The surface that this binder covers on a DUF961 domain-containing protein from Eubacteriales is built mostly of strands, which display aromatic and aliphatic side chains among a few charged ones. Polar residues from loops and a helix complete the site.

The target sequence is MSKLVGFRRFTSKKNGKDYCVAEVVTPFNQRELNAGAVGSKTEQVFMPENQYDLLKTSDIGKELQFDYELSGGRAYLVNVTVK

The starting design, a helical minibinder of 94 residues, is GPAERRAVSKAIDFLWRFLSDLPSGDPEEANQYLALRAALDDESKLPQVARAIRSDPRLYRLMLEHLALESARPGSSVDAREFMRVFNAAVRAQ

In silico complex, binder last:
């Protein structure tokens, strides 16, 4: 499970679009551990557009659940749940 | 059997590393690669991941390029013919 450690809104200078990024800490999976990984990894997860306002300061340290959809040659993050 | 299970496991390991090593040019690309990697934690999702890669001409070309380089490395555990057999079977899976 990924633990929220930060988040921020920004506007990309490349395309002018508004984004919200979650900074999370995620345990290494078994393949990573078998390859010698130690500790946890950090990841940036860009929030779904309809959830840019989901994360609050009080959510720092909470676990996030990510729901992905794989269809039509694309992969999407479709929903984030704060646990 | 055991040999087939090893071939599938090796294919998943290659795909996971490939998706982890790709530079992302923007947030949408970064999320796409993360979603595909996350799906590979479940072996039953291999067909969906393979179809997603196969359906994206740029991503498919990059996979083939990485496969060629990895399989040519001395001592590599990756056999390009074996990988492509598993990958193509996954693309066709129901």
């Amino acid at each position: 499970m990924s633990k929220l450690v930060g988040f921020r809104r920004f506007t990309s200078k490349k395309n002018g679009k508004d984004y919200c990024v979650a900074e999370v800490v995620t345990p290494f999976n078994q393949r990573e551990l078998n390859a010698g990984a130690v500790g946890s990894k950090t990841e940036q997860v860009f929030m779904p557009e309809n959830q840019y306002d989901l994360l609050k300061t009080s959510d720092i340290g909470k676990e996030l659940q990510f729901d992905y959809e794989l269809s039509g040659g694309r992969a999407y993050l479709v929903n984030v749940t704060v646990k | 059997g055991p040999a087939e299970r090893r071939a599938v496991s090796k294919a998943i390991d290659f795909l996971w590393r490939f998706l982890s090593d790709l530079p992302s040019g923007d947030p949408e690309e970064a999320n796409q690669y993360l979603a595909l990697r996350a799906a590979l934690d479940d072996e039953s999702k291999l067909p969906q991941v393979a179809r997603a890669i196969r359906s994206d001409p740029r991503l498919y070309r990059l996979m083939l390029e990485h496969l060629a380089l990895e399989s040519a490395r001395p001592g590599s555990s990756v056999d390009a013919r074996e990988f492509m057999r598993v990958f193509n079977a996954a693309v066709r899976a129901q």

All structures and binding effects described here are inferred by computation, not observed in experiments.

The binder's second helix lies along the target's Tyr19, Val45, Phe46, Tyr68, Leu70 and Ala75. Its first helix meets the target's Arg31 and Glu32, and its third reaches Leu70 and Gly73. Each variant is made from, and compared with, the current lead, which is initially the starting design.

The variant combining D13A, L34R and D41N is predicted to bind far worse. In the current lead's second helix, Leu34 rests on the target's Val45 and Asp41 hydrogen-bonds to the target's Asn29, while Asp13, in the first helix, only grazes the target's Arg31. The variant has no reliable modelled placement. A charge facing nonpolar valine is a plausible cause, though the three substitutions cannot be separated.

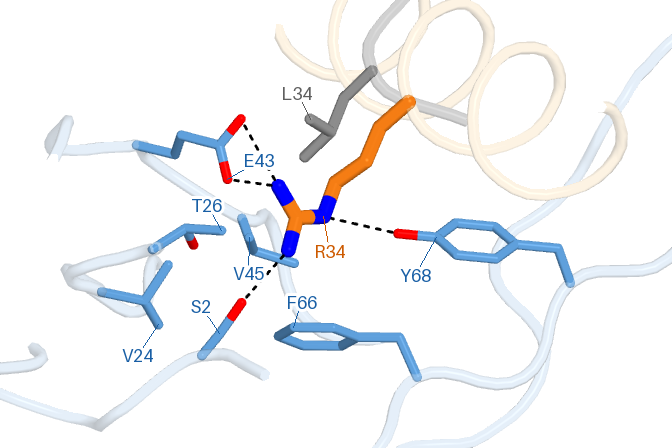
L34R near the target's Glu43, Val45 and Tyr68, with the old side chain gray, the new one orange and target residues blue. Only one of the repeated predictions is pictured each time, with dashes for its possible hydrogen bonds; the text counts only contacts that most of the models share.

With S9E alone, predicted affinity falls steeply. Ser9, in the binder's first helix, makes no consistent contact with the target, yet glutamate here leaves the binder's position uncertain. The contacts do not explain this, especially as the target's nearby Arg31 might be expected to welcome a negative charge.

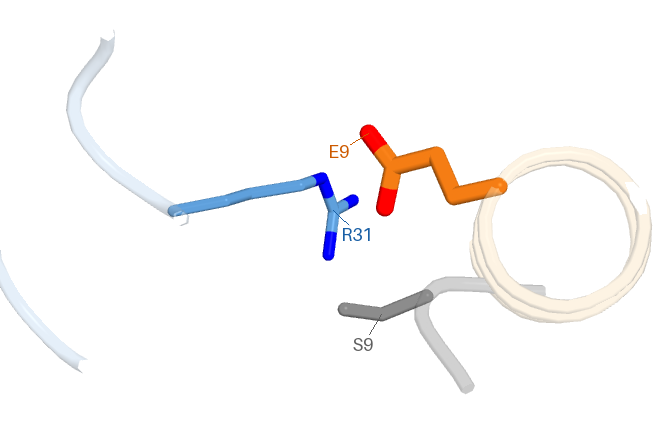
S9E beside the target's Arg31, with the variant laid onto the current lead's pose.

Together, N31F, Q32R and L36F cause a large drop in predicted affinity. All lie in the second helix, where Asn31 hydrogen-bonds to the backbone of the target's Phe46, Leu36 leans on the target's Ala75, and Gln32 brushes that same alanine. No dependable complex emerges. A phenylalanine side chain cannot replace the asparagine's hydrogen bond, and two new rings may crowd the interface.

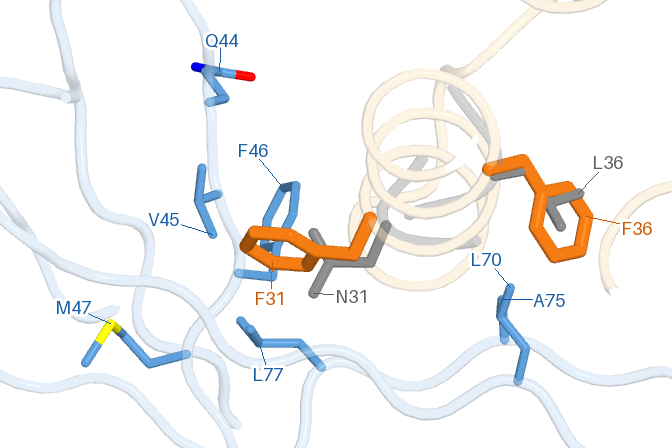
N31F and L36F overlaid on the current lead's pose, near the target's Phe46, Leu70 and Ala75.

A variant carrying S9E, N31Q and L67M is predicted to bind much worse. Its contacts cannot be assigned with confidence. Glutamine keeps the amide of the binder's Asn31 but may overshoot the backbone of the target's Phe46, while Leu67, in the fourth helix, has no regular target contact to lose. Since S9E is damaging alone, this says little about the other two.

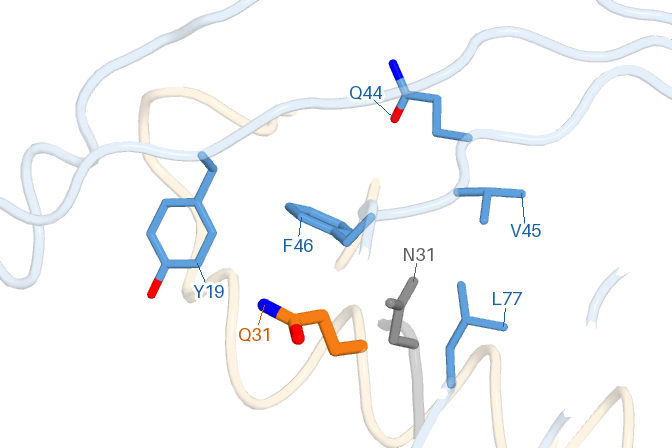
N31Q among the target's Val45, Phe46 and Leu77.

When D13N, W16K and V49I are combined, predicted affinity falls sharply. Trp16, in the first helix, lies against the target's Glu32, whereas Asp13 and the third helix's Val49 only skim the target's Arg31 and Leu70, respectively. The variant finds no clear position. Lysine could in principle pair with glutamate, but losing an aromatic face, along with a negative charge near Arg31, may matter more.

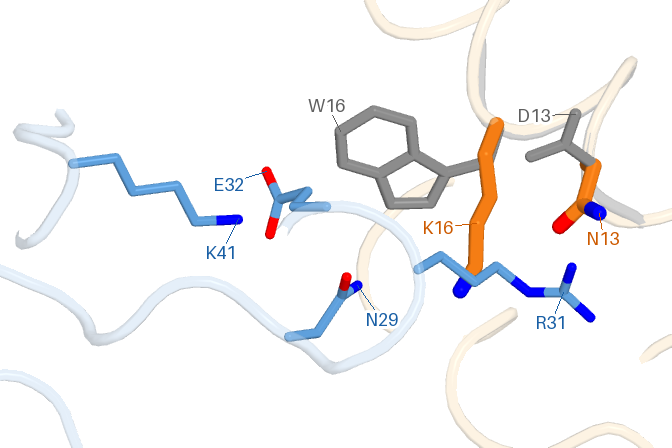
W16K and D13N superimposed on the current lead's pose, with the target's Asn29, Arg31 and Glu32.

The substitutions I12W, D13L and P27L give a design predicted to bind far worse. Ile12, in the first helix, contacts the target's Arg31, and Pro27, early in the second, nestles against the target's Tyr19 and Phe46. Both become bulkier while the binder's Asp13 loses its charge, and the modelled complex becomes unreliable. A poorer fit at either site could be responsible.

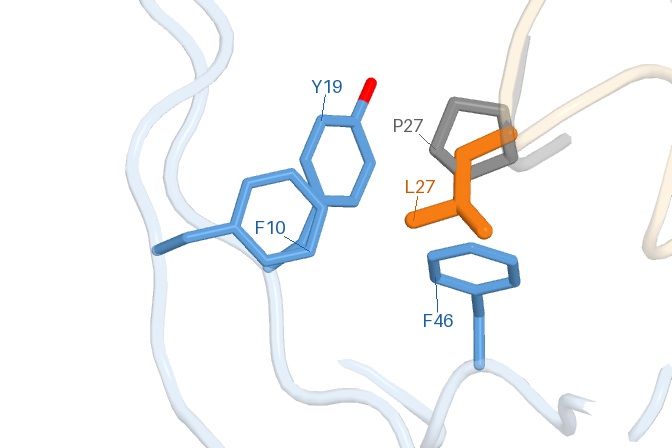
P27L laid onto the current lead's pose, beside the target's Phe10, Tyr19 and Phe46.

With D13E, E28S and Q32L, predicted affinity falls. The binder's Asp13 and Gln32 are marginal to the interface, but Glu28, in the second helix, both lies against the target's Tyr19 and hydrogen-bonds to it. Serine is probably too short to do the same, although the variant's placement is too uncertain to confirm this.

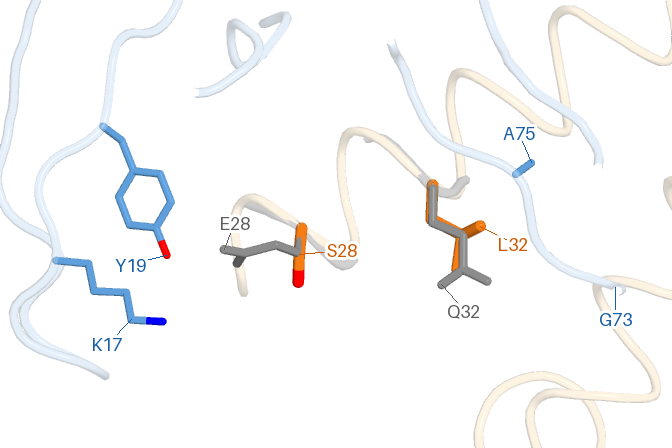
E28S and Q32L with the target's Lys17, Tyr19, Gly73 and Ala75.

The single substitution W16F is predicted to bind better, and this variant becomes the current lead. Phenylalanine sits against the target's Glu32, as tryptophan does. A smaller ring may fit more comfortably beside the target's helix, but the unchanged contact does not itself explain the gain.

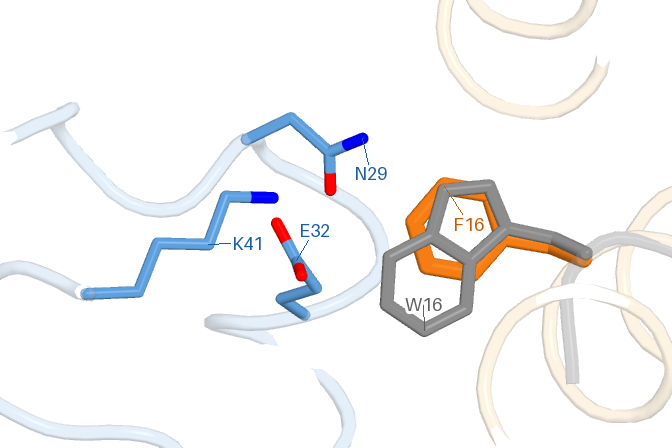
W16F near the target's Asn29, Glu32 and Lys41.

Adding S9R, L34R and D41Q lowers predicted affinity greatly. In the current lead, Ser9 grazes the target's Arg31, Leu34 covers its Val45, and Asp41 hydrogen-bonds to its Asn29. The variant yields no trustworthy arrangement. Arginine at binder position 9 may repel Arg31, and the recurrence of L34R suggests that Val45 needs a nonpolar partner, though both variants containing it also alter Asp41.

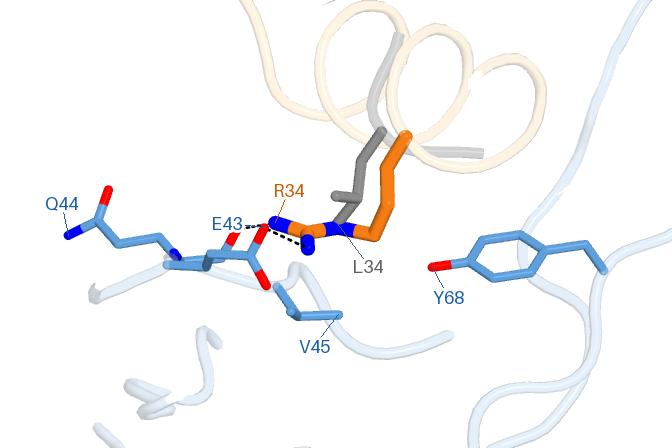
L34R with the target's Glu43, Gln44, Val45 and Tyr68.

The A30G variant is predicted to bind worse. Ala30, in the second helix, touches the target's Phe46, and glycine keeps no lasting contact. Elsewhere, the binder's Glu28 loses a salt bridge to the target's Lys17, while Phe16 gains contact with the target's Asn29. Removing the methyl group probably costs both nonpolar contact and helix stability.

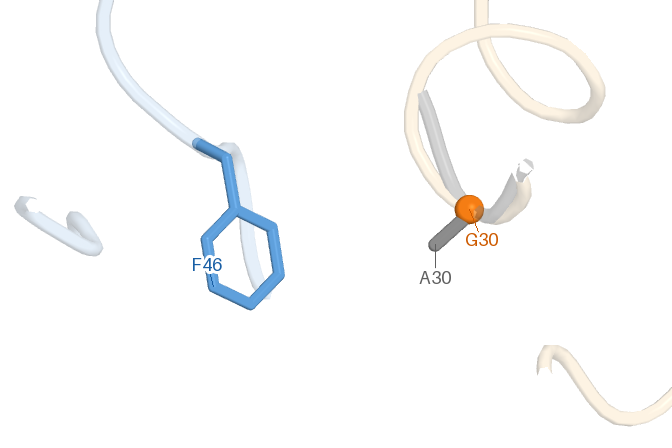
A30G beside the target's Phe46.

With S9N and Q32K, predicted affinity rises, and both are carried forward. Asn9 only brushes the target's Arg31, like the serine it replaces. Gln32 skims the target's Gly73, Arg74 and Ala75, and Lys32 just the last of these. Such faint contacts neither explain the improvement nor show which substitution supplies it.

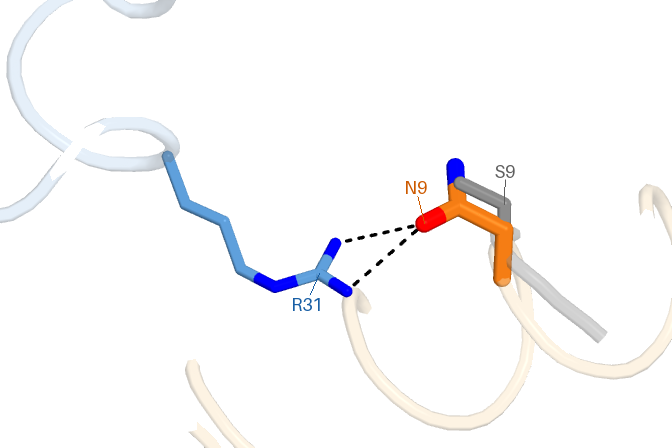
S9N beside the target's Arg31.

The combination of D26S, D41E and Q48K is predicted to bind better and becomes the current lead. Glu41 preserves the hydrogen bond to the target's Asn29, and Lys48, in the third helix, lies on the target's Leu70 as glutamine does. Loop position 26 has no consistent contact in either form, but its neighbor Gly25 recovers a backbone hydrogen bond to the target's Lys14 that the starting design also makes. The loop may settle differently, though no single substitution can be credited.

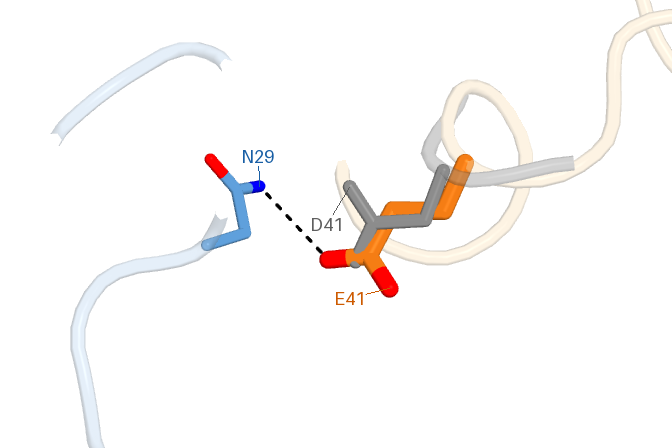
D41E beside the target's Asn29.

Introducing N31P, K32F and A39F makes predicted affinity fall a long way. These second-helix positions normally meet the target's Phe46, Ala75 (lightly) and Leu70, respectively, and the variant cannot be placed with confidence. Proline is a natural suspect, because it removes the side chain that bonds to the target's backbone and tends to distort helices. The two added rings may also contribute.

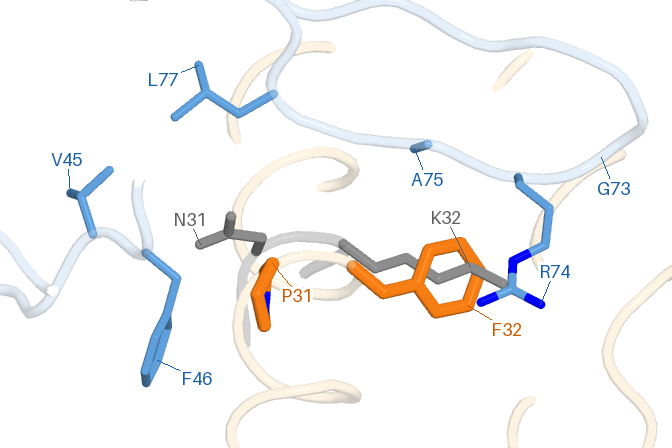
N31P and K32F near the target's Phe46, Arg74, Ala75 and Leu77.

With G25E, A30Q and Y33L, the design is predicted to bind better, so all three join the current lead. Gln30 keeps alanine's contact with the target's Phe46 and adds a hydrogen bond to the backbone of the target's Gln44. In the loop, Glu25 gives up glycine's bond to the target's Lys14, while position 33, in the second helix, has no firm contact before or after. The binder's Asn31 and Lys32 settle onto the target's Leu77 and Ala75, respectively, as Ala35 leaves the target's Tyr76. The new backbone bond is an attractive explanation, but it is not tested alone.

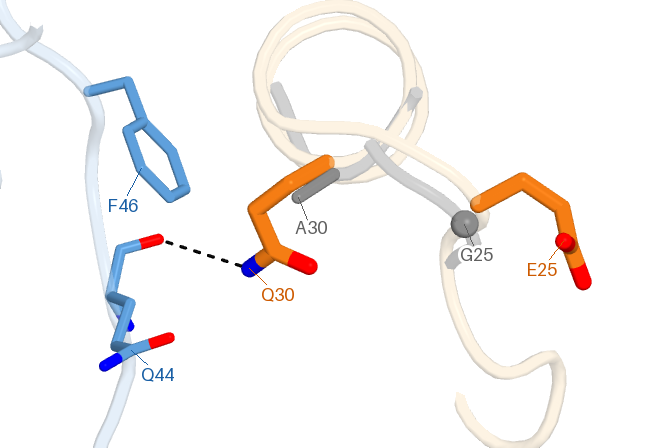
A30Q and G25E with the target's Gln44 and Phe46.

On its own, A39V lowers predicted affinity. Valine still meets the target's Leu70, but other contacts shift. The binder's Leu36 gains contact with Leu70 and its Glu43 forms a salt bridge with the target's Arg31, while its Asn31 and Lys48 lose the target's Leu77 and Leu70. The branched side chain, bulkier and less suited to a helix, may nudge the binder out of its closest fit.

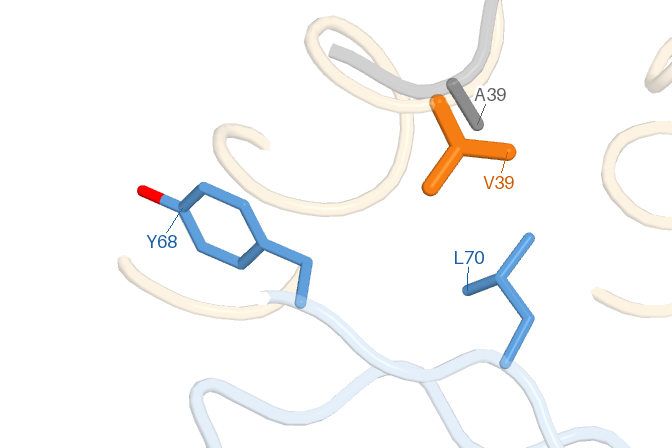
A39V near the target's Tyr68 and Leu70.

The pair P27A and E28M is predicted to bind far worse. Ala27 retains proline's contacts with the target's Tyr19 and Phe46, but Met28 has no stable partner, forfeiting glutamate's salt bridge to the target's Lys17 and its hydrogen bond and packing with Tyr19. A new contact between the binder's Leu34 and the target's Glu43 does not compensate. Losing glutamate is the likelier cause, consistent with the variant containing E28S, although proline's rigidity may matter too.

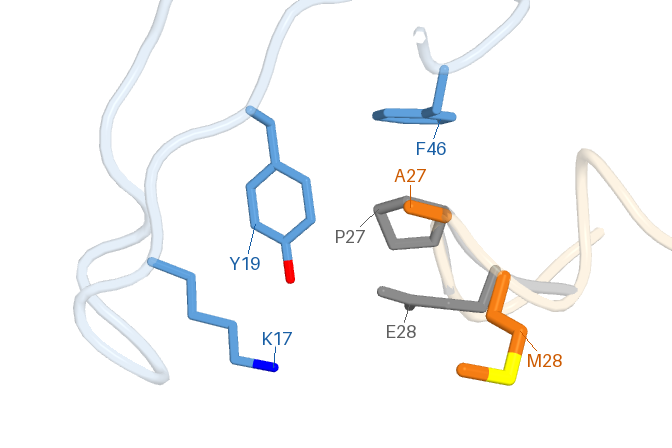
P27A and E28M with the target's Lys17, Tyr19 and Phe46.

The best design overall carries S9N, W16F, G25E, D26S, A30Q, Q32K, Y33L, D41E and Q48K. It is predicted to bind far better than the starting design, with a confidently modelled interface.

Its sequence is GPAERRAVNKAIDFLFRFLSDLPSESPEEQNKLLALRAALEDESKLPKVARAIRSDPRLYRLMLEHLALESARPGSSVDAREFMRVFNAAVRAQ

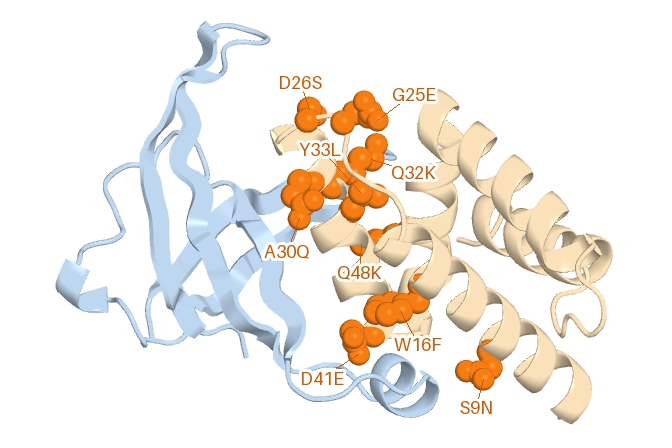
The whole final complex, with the target pale blue, the binder pale orange and side chains that differ from the start as orange spheres.

The predictions favor a binder whose second helix combines close nonpolar packing with well-placed polar groups. Pro27 sits against the target's Tyr19 and Phe46, a carboxylate at 28 engages the target's Lys17 and Tyr19, and amides at 30 and 31 bond to the backbone of the target's Gln44 and Phe46. Leucines at 34 and 36 and alanines at 35, 38 and 39 cover the target's Val45, Tyr68, Leu70 and Ala75.

Around this core, the favored design has an acidic residue at 41 for the target's Asn29, and phenylalanine rather than tryptophan at 16 for the target's Glu32. Its Asn9, Ile12 and Asp13 hold the target's Arg31 by a hydrogen bond, packing and a salt bridge. Its Lys48 rests on the target's Leu70, and its Arg37 pairs with the target's Glu43 despite the like charge of the target's Lys41 nearby.

Single substitutions argue against glutamate at binder position 9, glycine at 30 and valine at 39. Less directly, the combined variants suggest avoiding arginine at 34, lysine at 16, and replacement of Pro27, Glu28 or Asn31.